The target is KLLA0E09945p, from Kluyveromyces.

Target sequence: MSYESDDSSDGEPITHPTQVYQRIYEKEADSHLQERFALEREADAAEKEYLKVADEWKKKPTPNLEQRMNDLSDRCEEINENLNDANESWINSYSVAMYYKDKERRELEEDSD

Starting minibinder sequence: QKESELPRDLALLLRRILQYVRFLFQILNSGNEDTIPIIIIFFLIARAIRMFRIKMKARKLKKKK

Structure prediction before any mutation:
Amino acid sequence: MSYESDDSSDGEPITHPTQVYQRIYEKEADSHLQERFALEREADAAEKEYLKVADEWKKKPTPNLEQRMNDLSDRCEEINENLNDANESWINSYSVAMYYKDKERRELEEDSD
Amino acid sequence: QKESELPRDLALLLRRILQYVRFLFQILNSGNEDTIPIIIIFFLIARAIRMFRIKMKARKLKKKK
């Protein structure tokens, strides 16, 4: 949706072209930020369950507990990979937004000279 | 093999932390007054380290049986 935004046809007034790109990437960064918060909660829950089952396995090793540990370990790793991707996307989008914000500042300073 | 996985996992952790540190400096140098991203970066670093420690502990517990 955000990548299909038509910069020139929006009903919102455009006072400076870089503001359009800044706002697009700020919105994108916020979306990734919200995704990472959700993944972080999911990761916390999976980590706690894994450690609980690992402690139980240490006390009484059974094939069922071992299978549960393997499943939870795989889930933790999957969630962590998704979390890392969301964090990277957030960082990249935020960095681009900062670039356009700084570009706008420099262009306004140049005009005032 | 456990030994081949440890150096790779450590290298990935270090690369991730370096990425977060570079981003932190970018924010600090930008003059951005929003402190929320700075706070989040410290949580990202802490979580990356915690996940690495949990992964190593899980491997150790599996091998101990």

Every structure here, and every gain, loss or lack of change in binding, is a computational estimate rather than a measurement.

## Lysine at 16

What does R16K, in the binder's first helix, do to the starting design? The mutant is an equally good predicted binder. Arginine rests against the target's N84, and lysine keeps that contact while adding a hydrogen bond to it. The two long, positive side chains seem interchangeable here. The starting design remains the current lead.

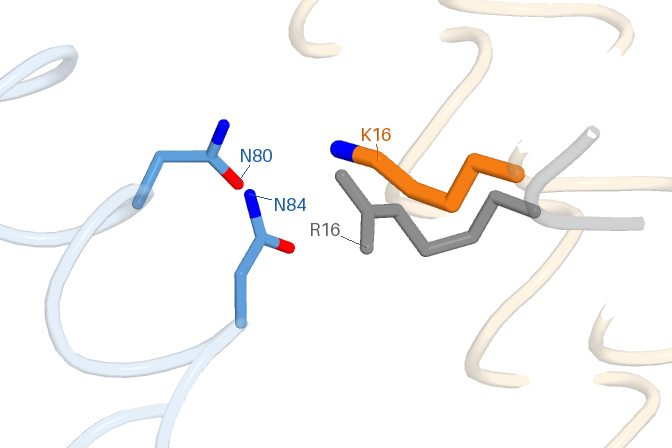
R16K beside the target's N80 and N84, with the old side chain gray, the new one orange and target residues blue. Throughout, dashed lines are the polar contacts of just the one model drawn; some don't hold up in repeat predictions, and the text doesn't count them.

## Isoleucine at 32

How does N32I, in the loop between the binder's helices, fare? It gives a far poorer predicted binder. Asparagine hydrogen-bonds to the target's Y94, which isoleucine's side chain cannot do. The mutant has no reliable modelled placement on the target, so a need for polarity here is only an inference.

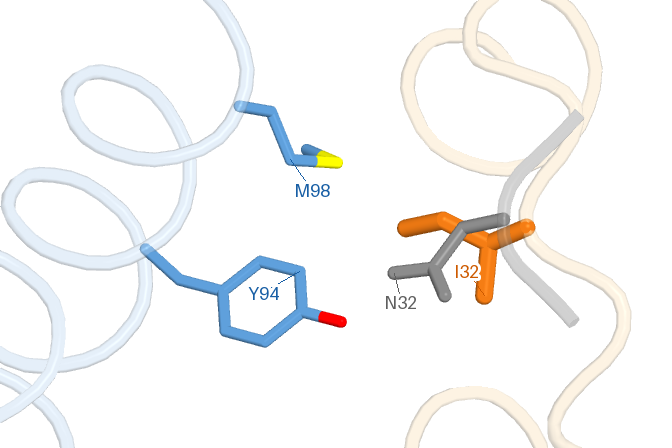
N32I laid onto the earlier design's pose, near the target's Y94 and M98.

## Alanine at 47

What follows from R47A, in the binder's second helix? This mutant is a much poorer predicted binder. Arginine forms salt bridges with the target's E40, D44 and E47 and leans on its L83. Alanine leaves that acidic cluster without its central partner, which probably explains why no convincing complex emerges.

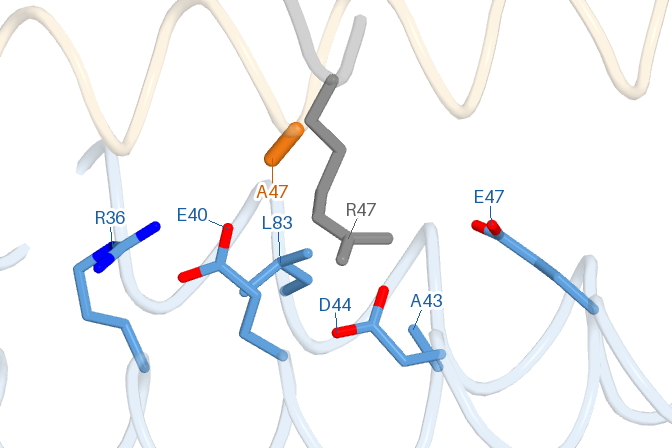
R47A laid onto the earlier design's pose, with the target's R36, E40, A43, D44, E47 and L83.

## Threonine at 47

And if the swap is R47T? The result is a poorer predicted binder. Threonine hydrogen-bonds to the target's R36 and E40, but the salt bridges disappear. Other contacts shift: the binder's Y20 gains a hydrogen bond to the target's N87, while its Q26 lets go of the target's S95 and M98. Neutral hydrogen bonds appear to replace the charge only in part.

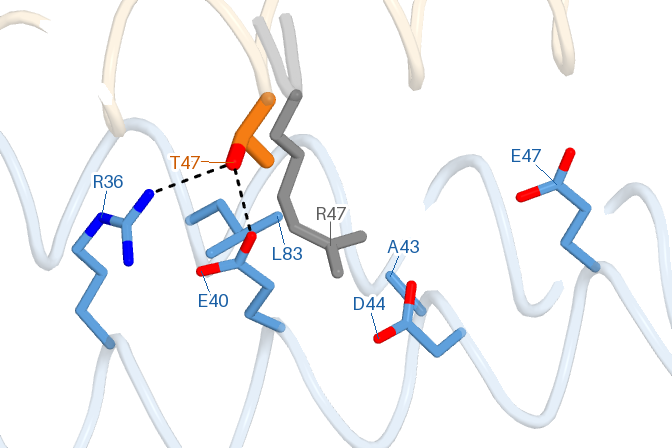
R47T among the target's R36, E40, A43, D44, E47 and L83.

## Serine at 16

What happens with R16S in the first helix? The swap makes a poorer predicted binder. Serine, probably too short to reach the target's N84, makes no lasting contact. The binder's L44 and K55 settle against the target's R36 and E77 respectively, but this does not appear to compensate.

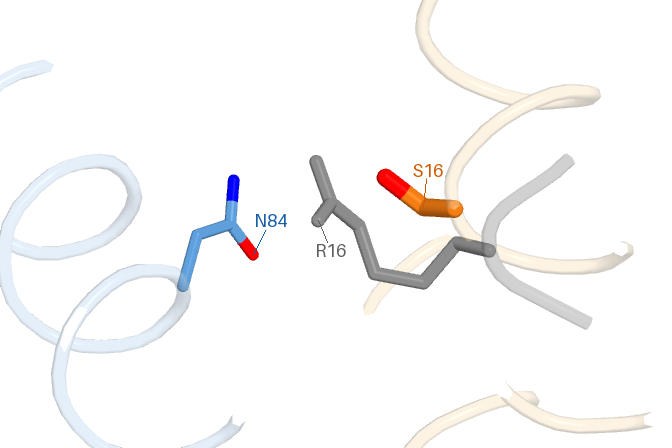
R16S with the target's N84.

## Tyrosine at 47

Where does R47Y leave the design? It is a far poorer predicted binder, with no trustworthy docked arrangement. Tyrosine is large and has a hydroxyl, but it is rigid and uncharged. Bulk alone apparently cannot stand in for arginine among the target's E40, D44 and E47.

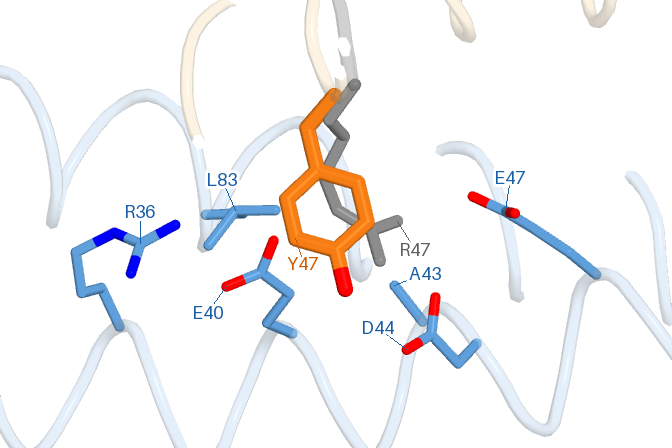
R47Y laid onto the earlier design's pose, facing the target's R36, E40, A43, D44, E47 and L83.

## Glutamine at 16

How does R16Q compare with the current lead? As a predicted binder it is about level. Glutamine hydrogen-bonds to the target's N84, though the binder's Q26 slips off the target's M98. Taken with lysine and serine, this suggests that position 16 needs reach more than charge. The lead is unchanged.

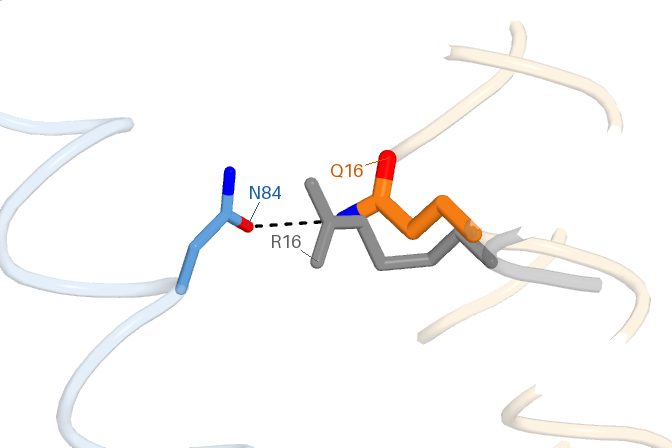
R16Q next to the target's N84.

## Valine at 23

What comes of F23V, in the first helix? A much poorer predicted binder results, and its position on the target is uncertain. Phenylalanine lies against the target's W90, I91 and Y94, a hydrophobic patch. Valine is also nonpolar, but probably too small to cover that surface.

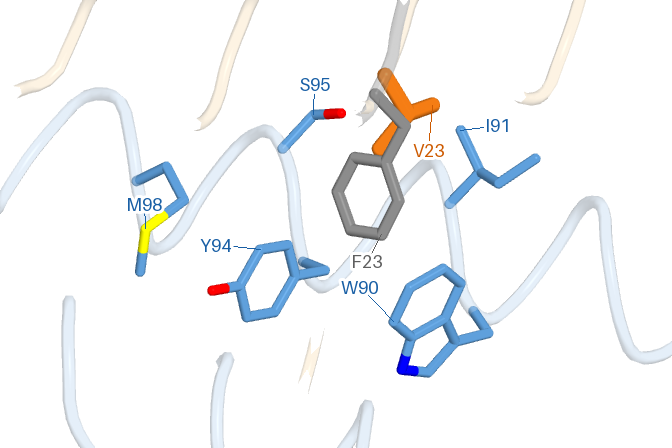
F23V with the target's W90, I91, Y94, S95 and M98.

## Glutamate at 55

What is the effect of K55E, in the second helix? The mutant is a poorer predicted binder. Lysine forms a salt bridge with the target's E77, whereas glutamate puts a negative charge beside it. Turning attraction into repulsion is the likely cost.

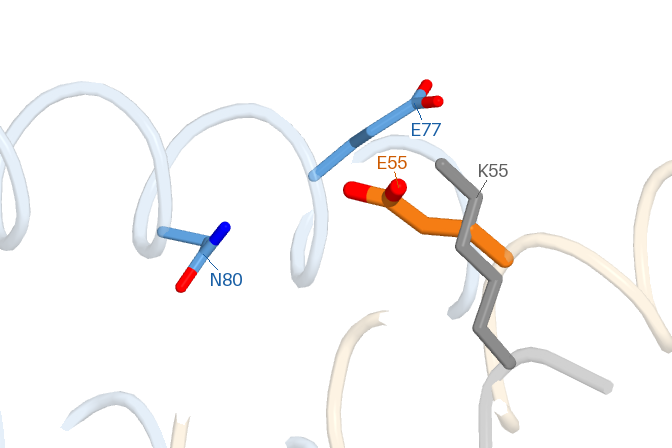
K55E near the target's E77 and N80.

## Tryptophan at 23

How does the design respond to F23W? It becomes a far poorer predicted binder. Tryptophan keeps the target's I91 but leaves W90 and Y94 for the more polar N84, N87 and E88. Its neighbours move too: the binder's R16 trades the target's N84 for a salt bridge with E81, and its Y20 leaves the target's I91. The larger ring seems not to fit where phenylalanine sits.

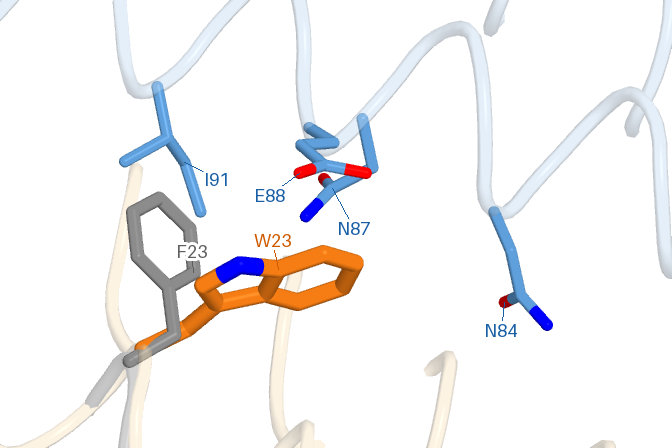
F23W with the old binder laid onto the new pose, beside the target's N84, N87, E88 and I91.

## Glutamine at 62

What about K62Q, near the end of the second helix? This swap yields a poorer predicted binder. Glutamine preserves lysine's hydrogen bond to the target's N70 but no longer lies snugly against it. Farther away, the binder's Q26 loses the target's S95 and M98, and its M51 moves from the target's E47 to A43. Giving up a positive charge near an acidic surface may also matter.

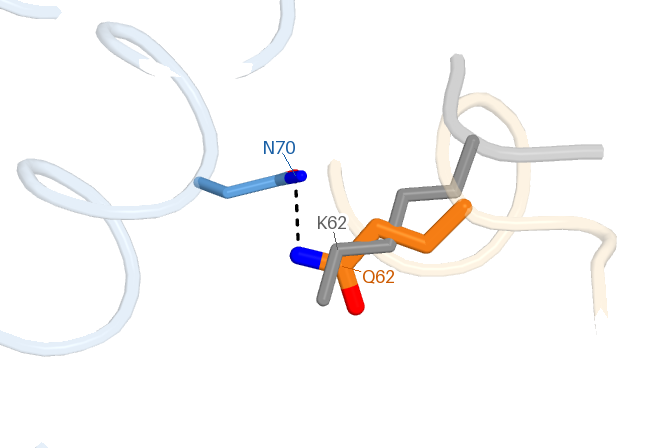
K62Q with the old binder laid onto the new pose, next to the target's N70.

## Aspartate at 31

What does G31D do in the binder's loop? The mutant is a better predicted binder. Glycine has no stable contact with the target, while aspartate forms a salt bridge with its R105. That pairing apparently outweighs both a like charge nearby, the target's D102, and the contacts lost by the binder's Q26 and I40 with the target's M98 and L33. This mutant becomes the current lead.

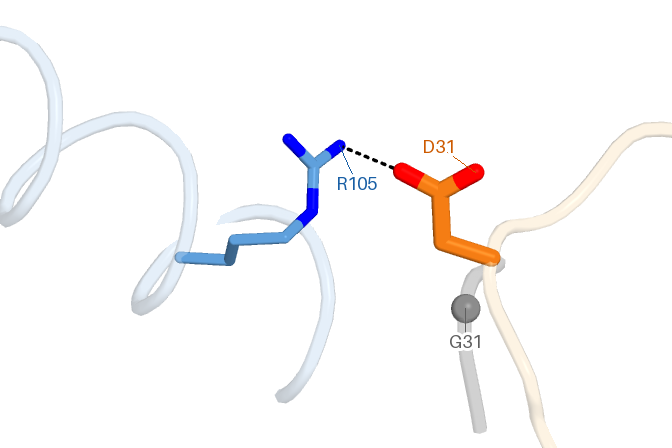
G31D with the target's R105.

## Arginine at 61

With D31 in place, how does L61R in the second helix turn out? It produces a better predicted binder. Leucine rests on the target's W57 and M69. Arginine gives up W57, stays against M69, and hydrogen-bonds to the target's Y50, N70, S73 and the backbone of M69. Its hydrocarbon stem likely does part of leucine's job while its tip reaches polar groups that leucine cannot use. The current lead now carries G31D and L61R.

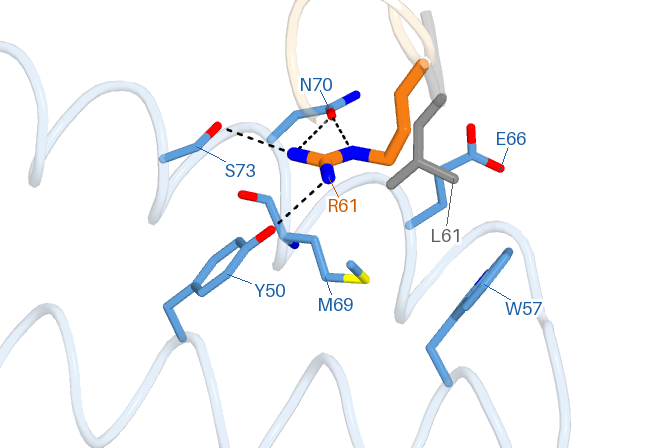
L61R among the target's Y50, W57, E66, M69, N70 and S73.

## Lysine at 19

What does Q19K, in the first helix, do to this lead? It is neither a better nor a poorer predicted binder. Glutamine only grazes the target's E88, and lysine forms a salt bridge with it. The contacts do not explain why that brings no clear gain. The swap is not kept.

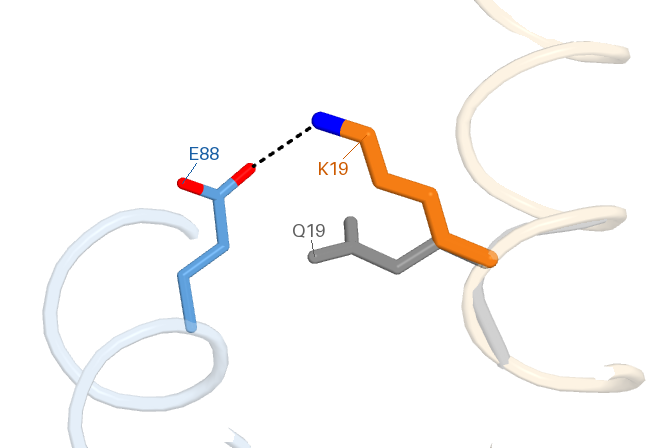
Q19K beside the target's E88.

## Asparagine at 47

How does R47N fare in the current lead? The mutant is a much poorer predicted binder. The salt bridges to the target's E40, D44 and E47 vanish, and asparagine merely brushes its L83. The binder's M51 and I54 also lose the target's E47 and S73. Like the other replacements here, asparagine lacks the long, positive side chain this site seems to need.

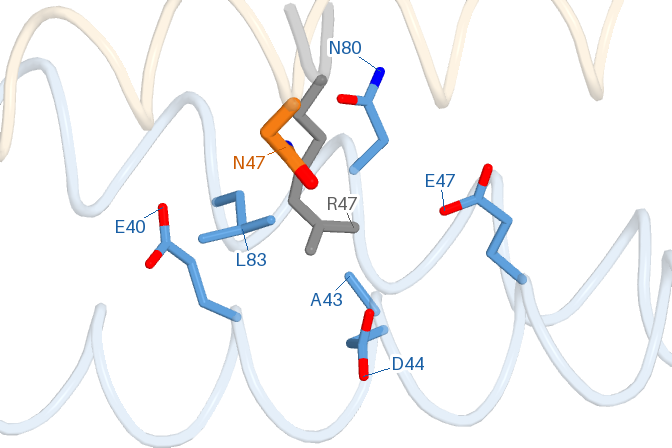
N32 aside, R47N is shown with the target's E40, A43, D44, E47, N80 and L83.

## Glutamate at 32

What happens when the loop takes N32E? The mutant matches the current lead as a predicted binder. The hydrogen bond to the target's Y94 gives way to a salt bridge with its K101. Set against isoleucine, this suggests that position 32 needs a polar side chain but can change partners. The lead keeps N32.

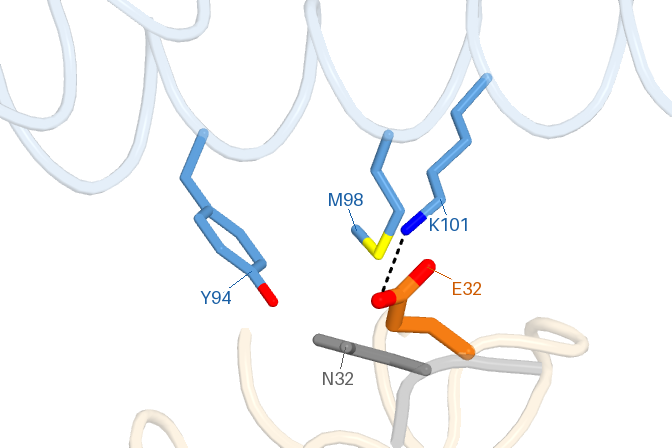
N32E near the target's Y94, M98 and K101.

## Isoleucine at 23

Where does F23I take the design? To a far poorer predicted binder, for which no dependable complex is found. Isoleucine is larger than valine, but it is still branched and has no flat ring to lay against the target's W90, I91 and Y94. Shape seems to count as well as hydrophobicity.

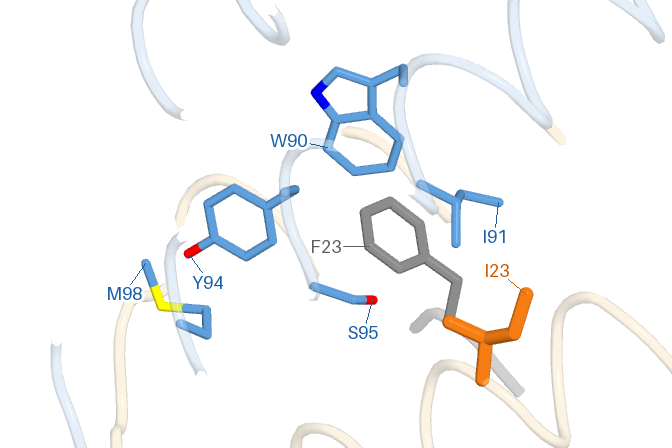
F23I with the target's W90, I91, Y94, S95 and M98.

## Leucine at 34

What is the result of D34L, in the loop? It is a poorer predicted binder than the current lead. Aspartate only just reaches the target's Y94, and leucine holds no contact at all. The binder's N32 also loses its hydrogen bond to Y94, so D34 may help indirectly by shaping the loop.

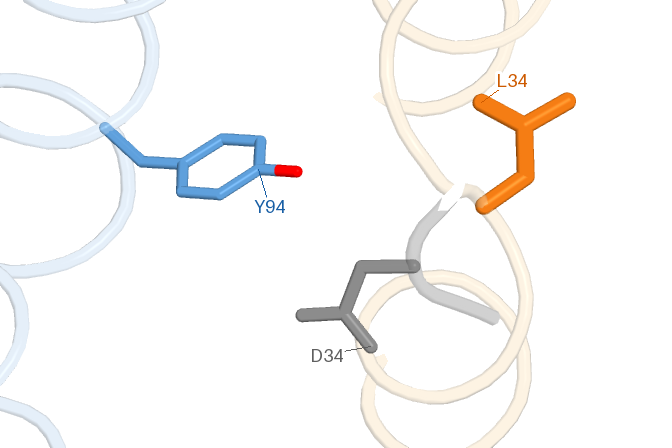
D34L near the target's Y94.

## Lysine at 23

How does F23K compare? This swap leaves a much poorer predicted binder, with no well-defined position on the target. Lysine replaces the ring that lies on the target's W90, I91 and Y94 with a flexible, charged chain, probably a poor match for that nonpolar patch. The lead keeps F23.

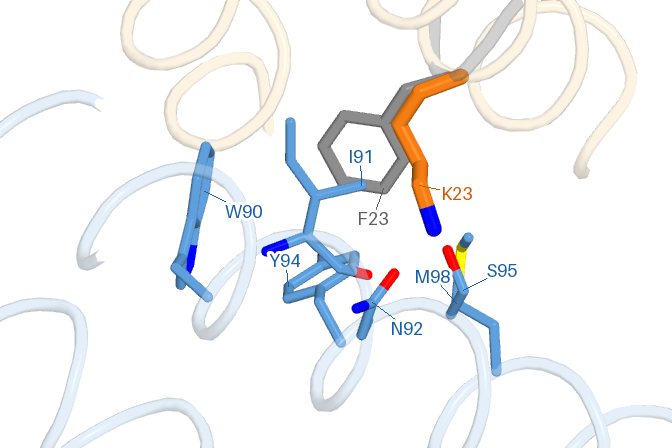
F23K laid onto the earlier design's pose, with the target's W90, I91, N92, Y94, S95 and M98.

## What the target wants

The best design carries G31D and L61R. It is a better predicted binder than the start, and its interface is modelled with confidence.

Final sequence: QKESELPRDLALLLRRILQYVRFLFQILNSDNEDTIPIIIIFFLIARAIRMFRIKMKARKRKKKK

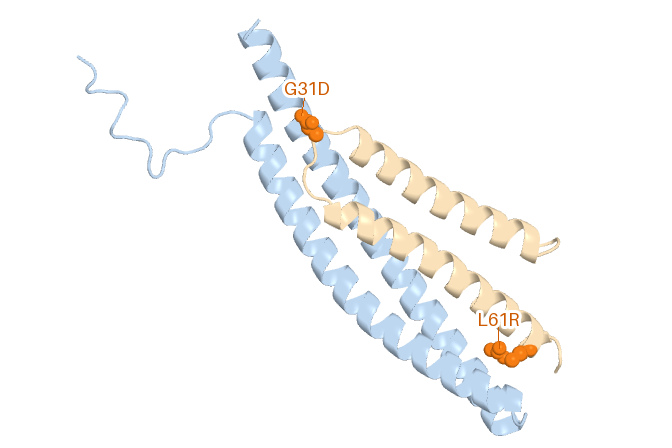
The whole final complex, with the target pale blue, the binder pale orange and the side chains that differ from the start as orange spheres.

The predictions favor two anchors on the binder. F23 covers the target's W90, I91 and Y94, and the smaller, larger and charged replacements tried all cost heavily. R47 pairs with the target's E40, D44 and E47, and none of the neutral substitutes matches it.

Along the second helix, they favor long, positive side chains: K55 for the target's E77, R61 for its Y50, M69, N70 and S73, and K62 for its N70 and, in the final design, D74. In the first helix, position 16 accepts arginine, lysine or glutamine, all able to reach the target's N84, while an added salt bridge from position 19 makes little difference.

In the loop, they favor polar residues: D31 opposite the target's R105, asparagine or glutamate at 32, and aspartate at 34. They argue against replacing either anchor, shortening 16 to serine, putting a negative charge at 55, neutralizing 62, or placing hydrophobic side chains at 32 or 34.